# Binding a PRD domain-containing protein from Clostridium innocuum

The target is a PRD domain-containing protein from Clostridium innocuum, possibly a single domain of it.

Target sequence: MDTQVSHDALLSILTKHVQESDKGKGVLIITDCKDIKRLEEELQTLSNCHVRIVPDLDLPLLLTLLKRASSIGATFETILQKDAENSIAETEAKDSDSYAMQLIQQMDETILSDSLVFLNPRKSSQILYKTLNAIIKQLQLPYSDNLLIKFIFHCSFTLERCIKNEPLSFPKMKAFINRNNYVYNIIERNFHEVREVFDCTIPPSEFSFITEIFLPLTKE

Starting 68-residue minibinder: QEIPEGSFDLKGKLTIVLPVDDSDDEDEEKNVVILFKGESGEYIIKLNIKKKKLVLKVPPTVKFLQSQ

Structure prediction before any mutation:
């Protein structure tokens, strides 16, 4: 019920961020909410910016798009061209855990290293990856790159906020936790190592935001 | 309950706003906005990324191509 965002409210939020982000060459929107794609034309009209929505989010795609969108002479055509980047694709993936850890390291070096103030992302991402694997095992969920990126991004900034003693509040938190008690408790107890390593307290409000990452994947 | 037409269920979803920036200034910082929307709340993360650090050491497109 309260998980839904009206069409006009979402357009307003995205229009603001598109307008604030645009540097005159357009804006990509990358999302794992597939339905957002249908806003593309309205968003382009309302923002008066060139907009393209990529309705797929995983770490390999994000890293590729980020690099291309920052290249000299970038256009939507060069950024979104699948066939051109494939000509370099002769590297063999040998081990899914090894490949995932290499992608995480690349994300840490390119995305997180200048964005985190208190954490060393190499260390925090390793512990968060271990934490994620324990959580999905206990929830009987499959691993996915989409889940990994959401978990590491979200939890890295959760830790930064908690170290600063600036945790987010979660409206209607008690009702949310009662409704989602099983998932919440599995998540909370698996953060024991994280709390010890980073010597921080994570309040129920922050665990509630983390719980929301997993809710779409459960019950089905 | 089914999601009504004209609304969006953003629970547990991320949306990333990424400007196209074809500047040749390698020291320029690129500010990328991440929007997280949950059941009862939302937050925004702003990332600072330097163009000179955008080096693809692991070829991500290989996995993207092979995830058919």
């Amino acid at each position: 019920m309260d998980t839904q965002v009206s069409h006009d409210a979402l357009l307003s939020i995205l229009t603001k961020h598109v307008q604030e982000s645009d540097k005159g060459k357009g804006v990509l929107i990358i999302t794992d909410c597939k339905d957002i794609k249908r806003l593309e034309e309205e968003l382009q009209t309302l923002s008066n910016c060139h907009v393209r929505i990529v309705p797929d989010l995983d770490l390999p795609l994000l890293l590729t798009l980020l690099k291309r969108a920052s290249s000299i002479g970038a256009t939507f055509e060069t950024i979104l061209q699948k066939d051109a980047e494939n000509s370099i694709a002769e590297t063999e993936a040998k081990d899914s855990d090894s490949y995932a850890m290499q992608l995480i390291q690349q994300m840490d070096e390119t995305i997180l290293s200048d964005s985190l103030v208190f954490l060393n992302p190499r260390k925090s991402s390793q512990i968060l990856y271990k934490t994620l694997n324990a959580i999905i095992k206990q929830l009987q969920l499959p691993y996915s790159d989409n889940l990994l990126i959401k978990f590491i991004f979200h939890c890295s900034f959760t830790l930064e906020r908690c170290i600063k003693n600036e945790p987010l509040s979660f409206p209607k938190m008690k009702a949310f936790i009662n409704r989602n008690n099983y998932v919440y408790n599995i998540i909370e107890r698996n953060f024991h190592e994280v709390r010890e390593v980073f010597d921080c307290t994570i309040p129920p409000s922050e665990f509630s935001f983390i719980t929301e990452i997993f809710l779409p994947l459960t019950k089905e | 309950q089914e999601i009504p037409e004209g609304s969006f269920d953003l629970k547990g979803k991320l949306t990333i706003v990424l400007p196209v920036d074809d500047s040749d200034d390698e020291d320029e910082e690129k500010n990328v906005v991440i929007l997280f929307k949950g059941e009862s709340g939302e937050y925004i993360i702003k990332l600072n990324i330097k163009k000179k650090k955008l080096v693809l050491k692991v070829p991500p497109t290989v996995k993207f191509l092979q995830s058919q």

The site is a target strand, including Leu28 and Ile30, with its surrounding helices and loops. The binder's first strand pairs with it through backbone hydrogen bonds. All structures and binding outcomes here are computed, not measured. Each mutant is made from and compared with the reference, the best design so far.

## E39H

In the E39H variant, the binder's predicted hold on the target is weaker. Loop residue Glu39 forms a salt bridge with target Arg179, whereas histidine makes only a hydrogen bond, and the pose shifts. Losing the charge pair may outweigh relieving the repulsion from target Glu212.

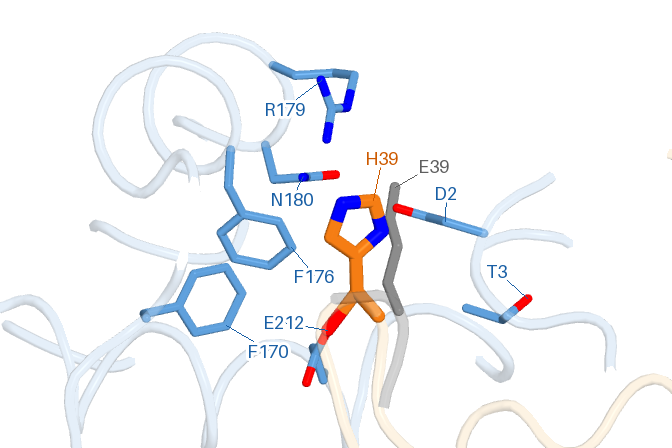
E39H near target Phe176, Arg179 and Glu212, with the old side chain gray, the new orange and target residues blue. In every panel, a dashed line is a polar contact in that particular model; some don't hold up in repeat predictions, and the text doesn't count them.

## V20S, E39L, I49L

V20S, E39L and I49L are flagged for a possible large loss of predicted affinity. Originally, binder Val20 nestles against target Phe76 and Ile79, Glu39 pairs with target Arg179, and Ile49 meets target Ile111. The mutant cannot be placed reliably, so no single cause emerges.

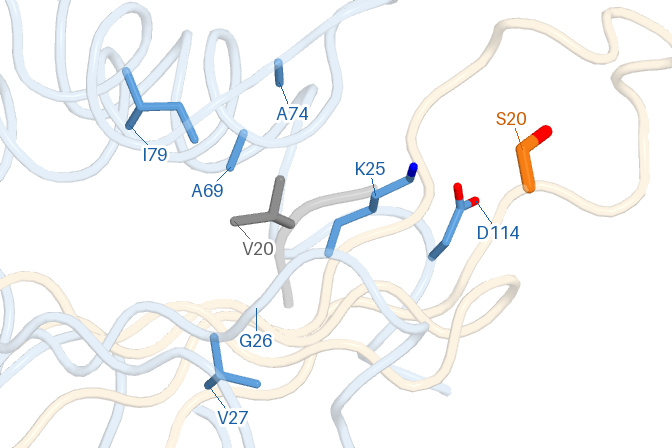
V20S overlaid on the reference pose, near target Lys25, Ala74 and Ile79.

## L14N, I16Y

For L14N with I16Y, predicted binding is lower. Both first-strand residues keep their backbone pairing, and Tyr16 adds target Leu66, but Asn14 loses leucine's packing against target Leu57 and Lys150. The pose shifts, suggesting that strand pairing needs well-fitting side chains too.

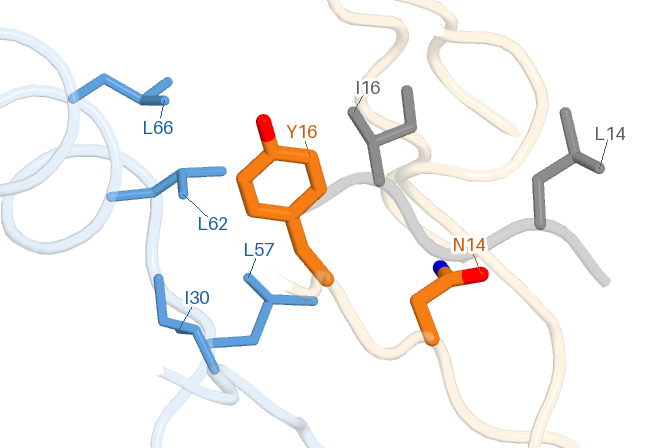
L14N and I16Y near target Ile30, Leu57, Leu62 and Leu66, with the old binder overlaid on the new pose.

## G12M, K13E, K51L

With G12M, K13E and K51L, predicted binding falls sharply. Binder Lys13 lies against target Asp32, which glutamate might repel. However, Gly12 and Lys51 also contact the target, at Lys150 and Ser70, and the mutant's pose is uncertain.

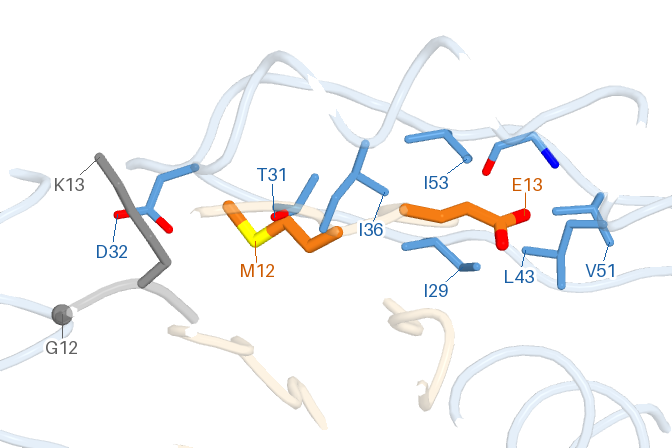
G12M and K13E overlaid on the reference pose, near target Thr31 and Asp32.

## Y43I

Y43I produces essentially unaltered predicted binding. This third-strand position loses its hydrogen bond to target His154 but still rests against target Leu168 and Phe209, so the bond appears dispensable.

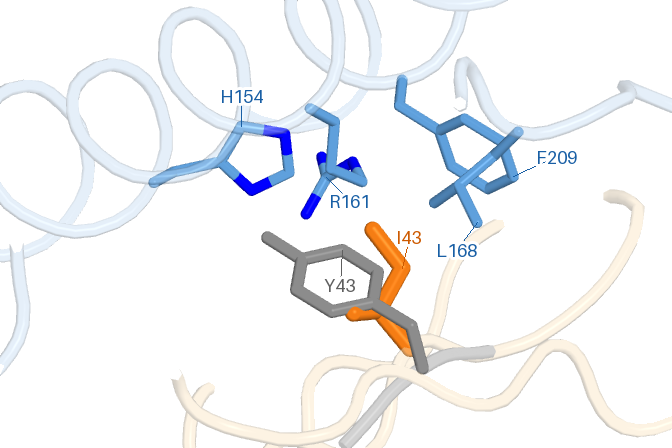
Y43I beside target His154, Leu168 and Phe209.

## V20Y, F36Y

With V20Y and F36Y, the binder's modelled hold is far weaker. No dependable pose results. Tyrosine may be too bulky for Val20's niche beside target Phe76 and Ile79, although changing binder Phe36, next to target His154, could contribute.

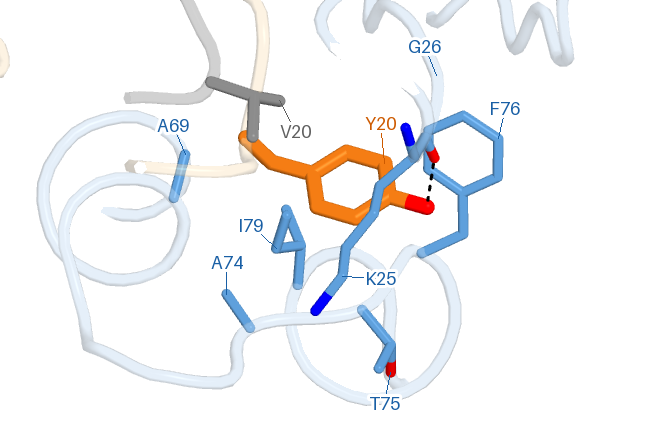
V20Y among target Ala74, Phe76 and Ile79.

## K37Y, G38H

K37Y with G38H raises a flag: a possible large drop in computed affinity. In the second strand, Lys37 contacts target Val5 and Gly38 grazes target Glu212. Adjacent rings might crowd this region, but the pose is too uncertain to tell.

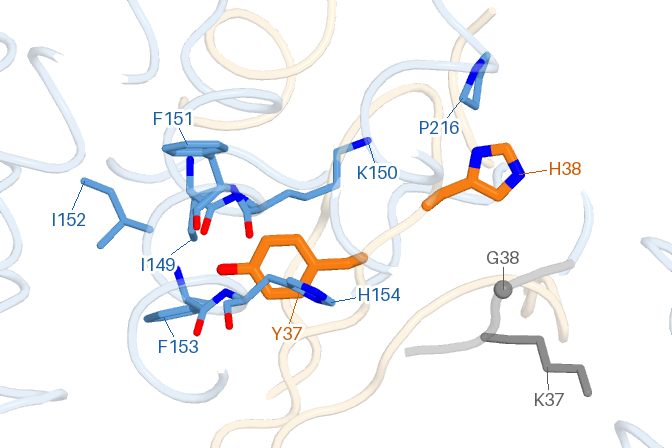
K37Y and G38H overlaid on the reference pose, near target Lys150, Phe153 and His154.

## N48R

For N48R, computed binding is lower. The backbone of third-strand Asn48 hydrogen-bonds to target Ser115, while arginine finds no lasting partner. The binder also shifts, losing the backbone bond between its Asp21 and target Ala69.

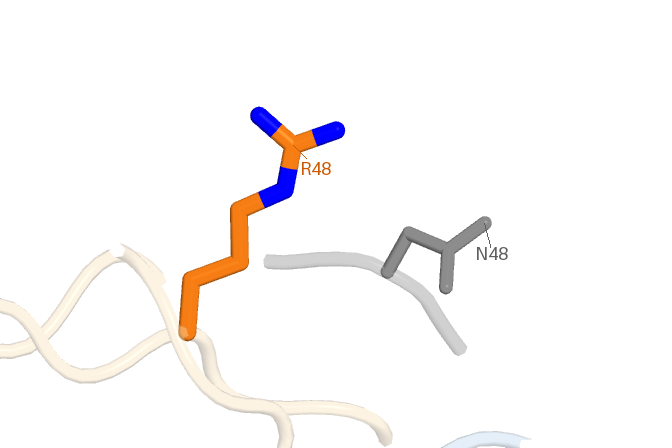
N48R with the old binder overlaid on the new pose and no target residue close enough to draw.

## S7G, L56K

With S7G and L56K, predicted binding goes up, and this mutant becomes the reference. Loop position 7 only brushes target Gln4 and Val5 before and after, with glycine also approaching target Arg38. Helical Lys56 has no consistent partner, where leucine grazed target Lys67 and Gln106. These contacts do not explain the gain.

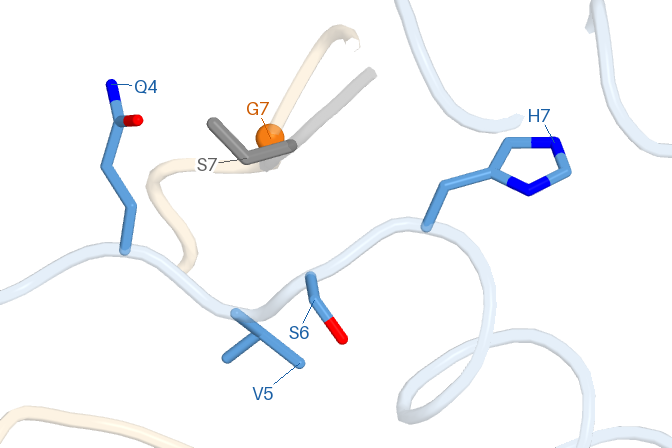
S7G beside target Gln4, Val5, Ser6 and His7.

## G12N, K30V

G12N and K30V leave predicted binding about the same and are not kept. Binder position 12 trades a backbone hydrogen bond to target Lys150 for contact with target Pro216, while position 30 loses its hydrogen bond to target Ser70. New bonds to target Thr3 elsewhere may compensate.

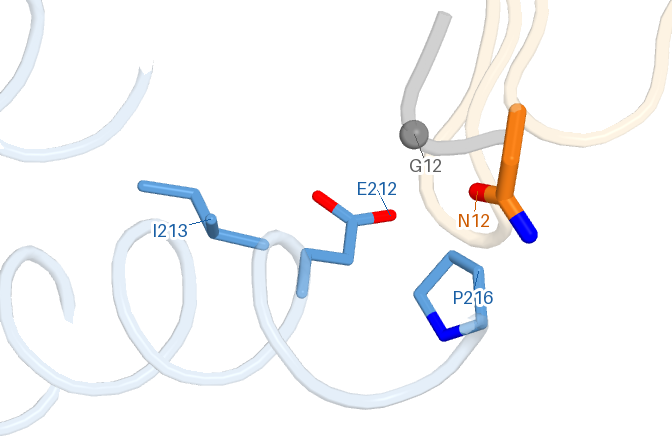
G12N near target Glu212, Ile213 and Pro216.

## P59L

In the P59L variant, the predicted hold is stronger, making it the reference. Pro59, in the binder's helix, has no stable target contact; leucine reaches target Leu62 and Ile111 as the pose shifts. Covering these hydrophobic residues probably helps, and removing proline may also steady the helix.

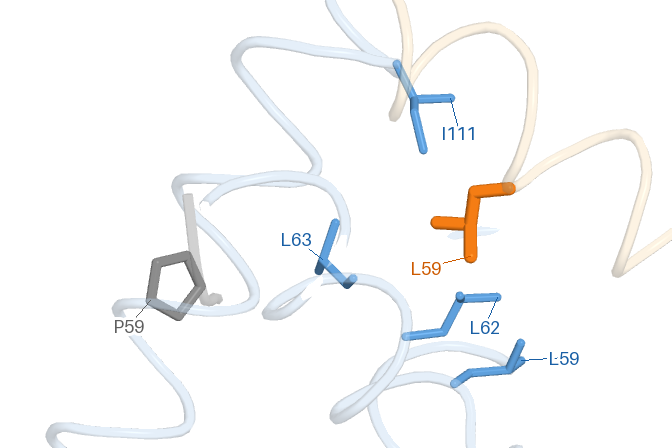
P59L near target Leu62, Leu63 and Ile111, with the old binder overlaid on the new pose.

## T15D, V20Y, K51N

T15D, V20Y and K51N are flagged for a possible steep loss of predicted affinity. In the reference, Thr15 and Lys51 hydrogen-bond to target Thr31 and Ser71, respectively. Tyrosine may again overfill Val20's niche, but the mutant has no reliable pose and the replacements cannot be separated.

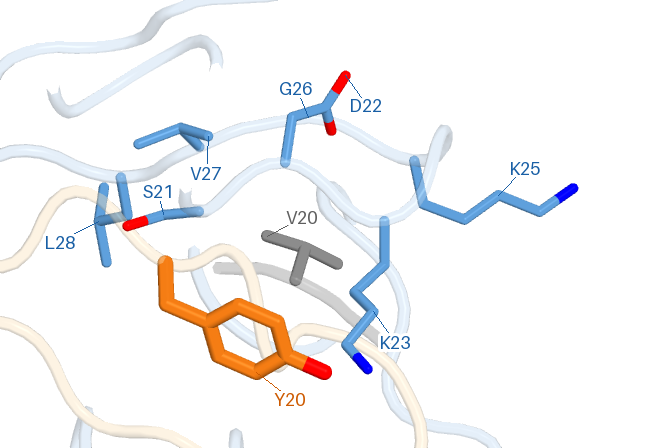
V20Y overlaid on the reference pose, near target Lys25, Gly26 and Leu28.

## T15Q, K46H

For T15Q with K46H, predicted binding is much lower. Binder Thr15 loses its hydrogen bond to target Thr31, and third-strand Lys46 its salt bridge with target Glu20. Neither replacement finds a steady partner in the shifted pose, so either loss could matter.

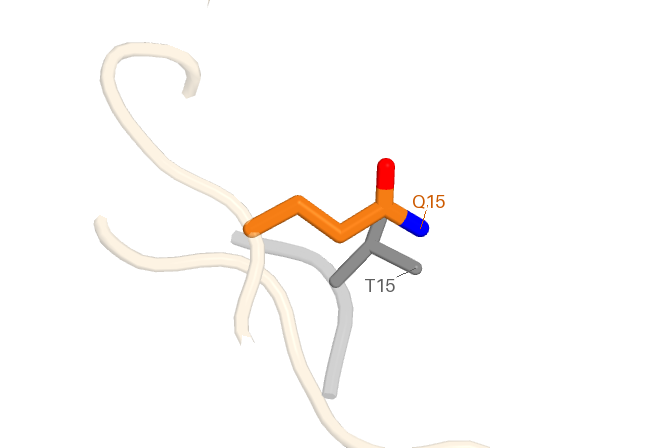
T15Q with the old binder overlaid on the new pose and no target residue within drawing range.

## V20S, Q66K

With V20S and Q66K, expected binding drops steeply. The pose becomes uncertain. Helical Gln66 only skims target Leu57 and Leu59, so putting polar serine in Val20's hydrophobic niche is the likelier cause, though unproven.

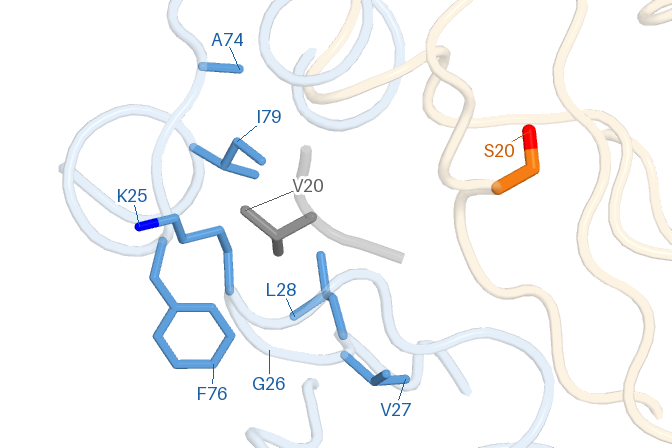
V20S overlaid on the reference pose, near target Gly26, Phe76 and Ile79.

## T15I, K30L, S40K

T15I, K30L and S40K produce tighter predicted binding, and all enter the reference. Binder Ile15 exchanges the hydrogen bond to target Thr31 for hydrophobic contact with target Ile36, so that bond appears replaceable. Leu30 settles against target Lys23, which lysine only brushed, while loop position 40 remains unengaged. The credit belongs to the combination.

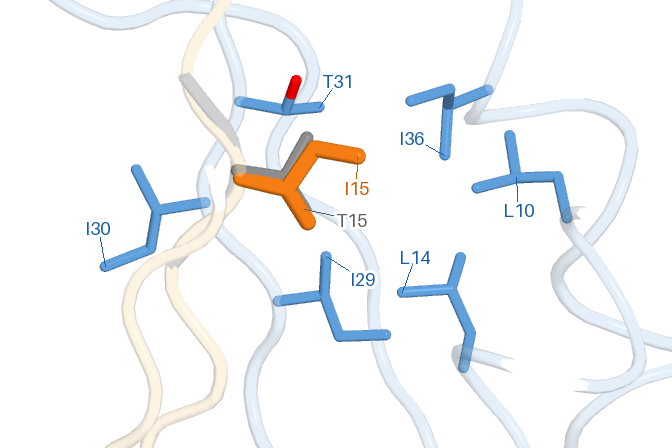
T15I near target Ile29, Thr31 and Ile36.

## P4K, I16L, E26D

With P4K, I16L and E26D, the modelled hold is about unchanged, and the reference stays. Binder Leu16 keeps its backbone pairing with target Ile30 but loses target Leu57 and Leu62. Asp26 preserves contact with target Ile72, and Lys4 gives up only a glancing contact with target Gln4.

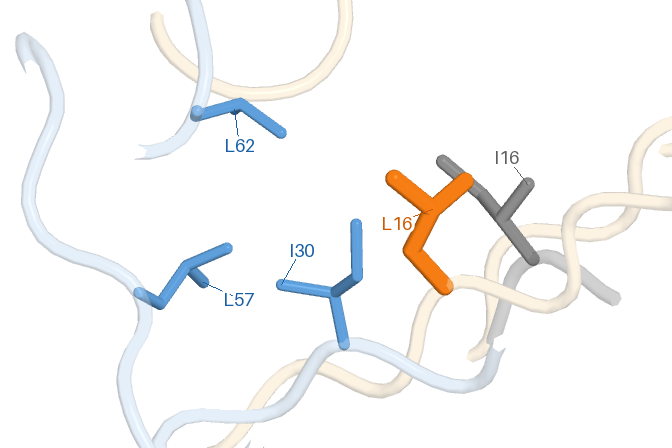
I16L beside target Ile30, Leu57 and Leu62.

## F8V, L35F

F8V and L35F register as possibly neutral for predicted affinity and are not kept. The smaller Val8 retains target Leu10 but loses target His7, Ile36 and their neighbours. Second-strand Phe35 adds target Ile13 and Leu14 to the existing His17 contact, perhaps offsetting that loss.

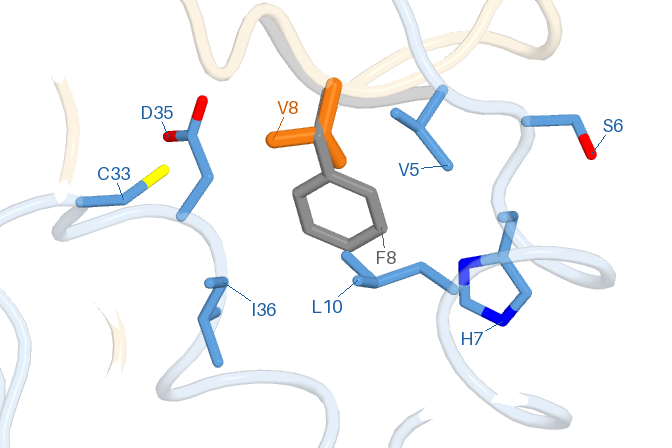
F8V near target His7, Leu10 and Ile36.

## The final design and what the target wants

The best design carries S7G, T15I, K30L, S40K, L56K and P59L. Its predicted binding is far better than the start's, and its interface is modelled with confidence.

Final sequence: QEIPEGGFDLKGKLIIVLPVDDSDDEDEELNVVILFKGEKGEYIIKLNIKKKKLVKKVLPTVKFLQSQ

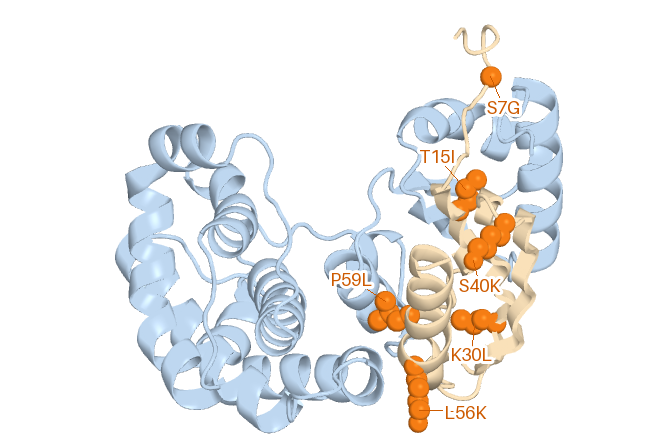
The final complex, with the target pale blue, the binder pale orange and changed side chains as orange spheres.

The predictions favor a binder strand whose Leu14, Ile16 and Leu18 pair with the backbone of target Asp32, Ile30 and Leu28, surrounded by hydrophobic contacts. The clearest single gain is helical Leu59 against target Leu62 and Ile111. Combined replacements also support a compact, nonpolar Val20, aliphatic residues at 15 and 30, and a positive Lys46 facing target Glu20. Binder Phe8 makes broad contacts, although valine is tolerated there alongside Phe35.

The predictions disfavor E39H and N48R in the starting design, and every combination tried with serine or tyrosine at binder position 20, aspartate or glutamine at 15, or asparagine at 14.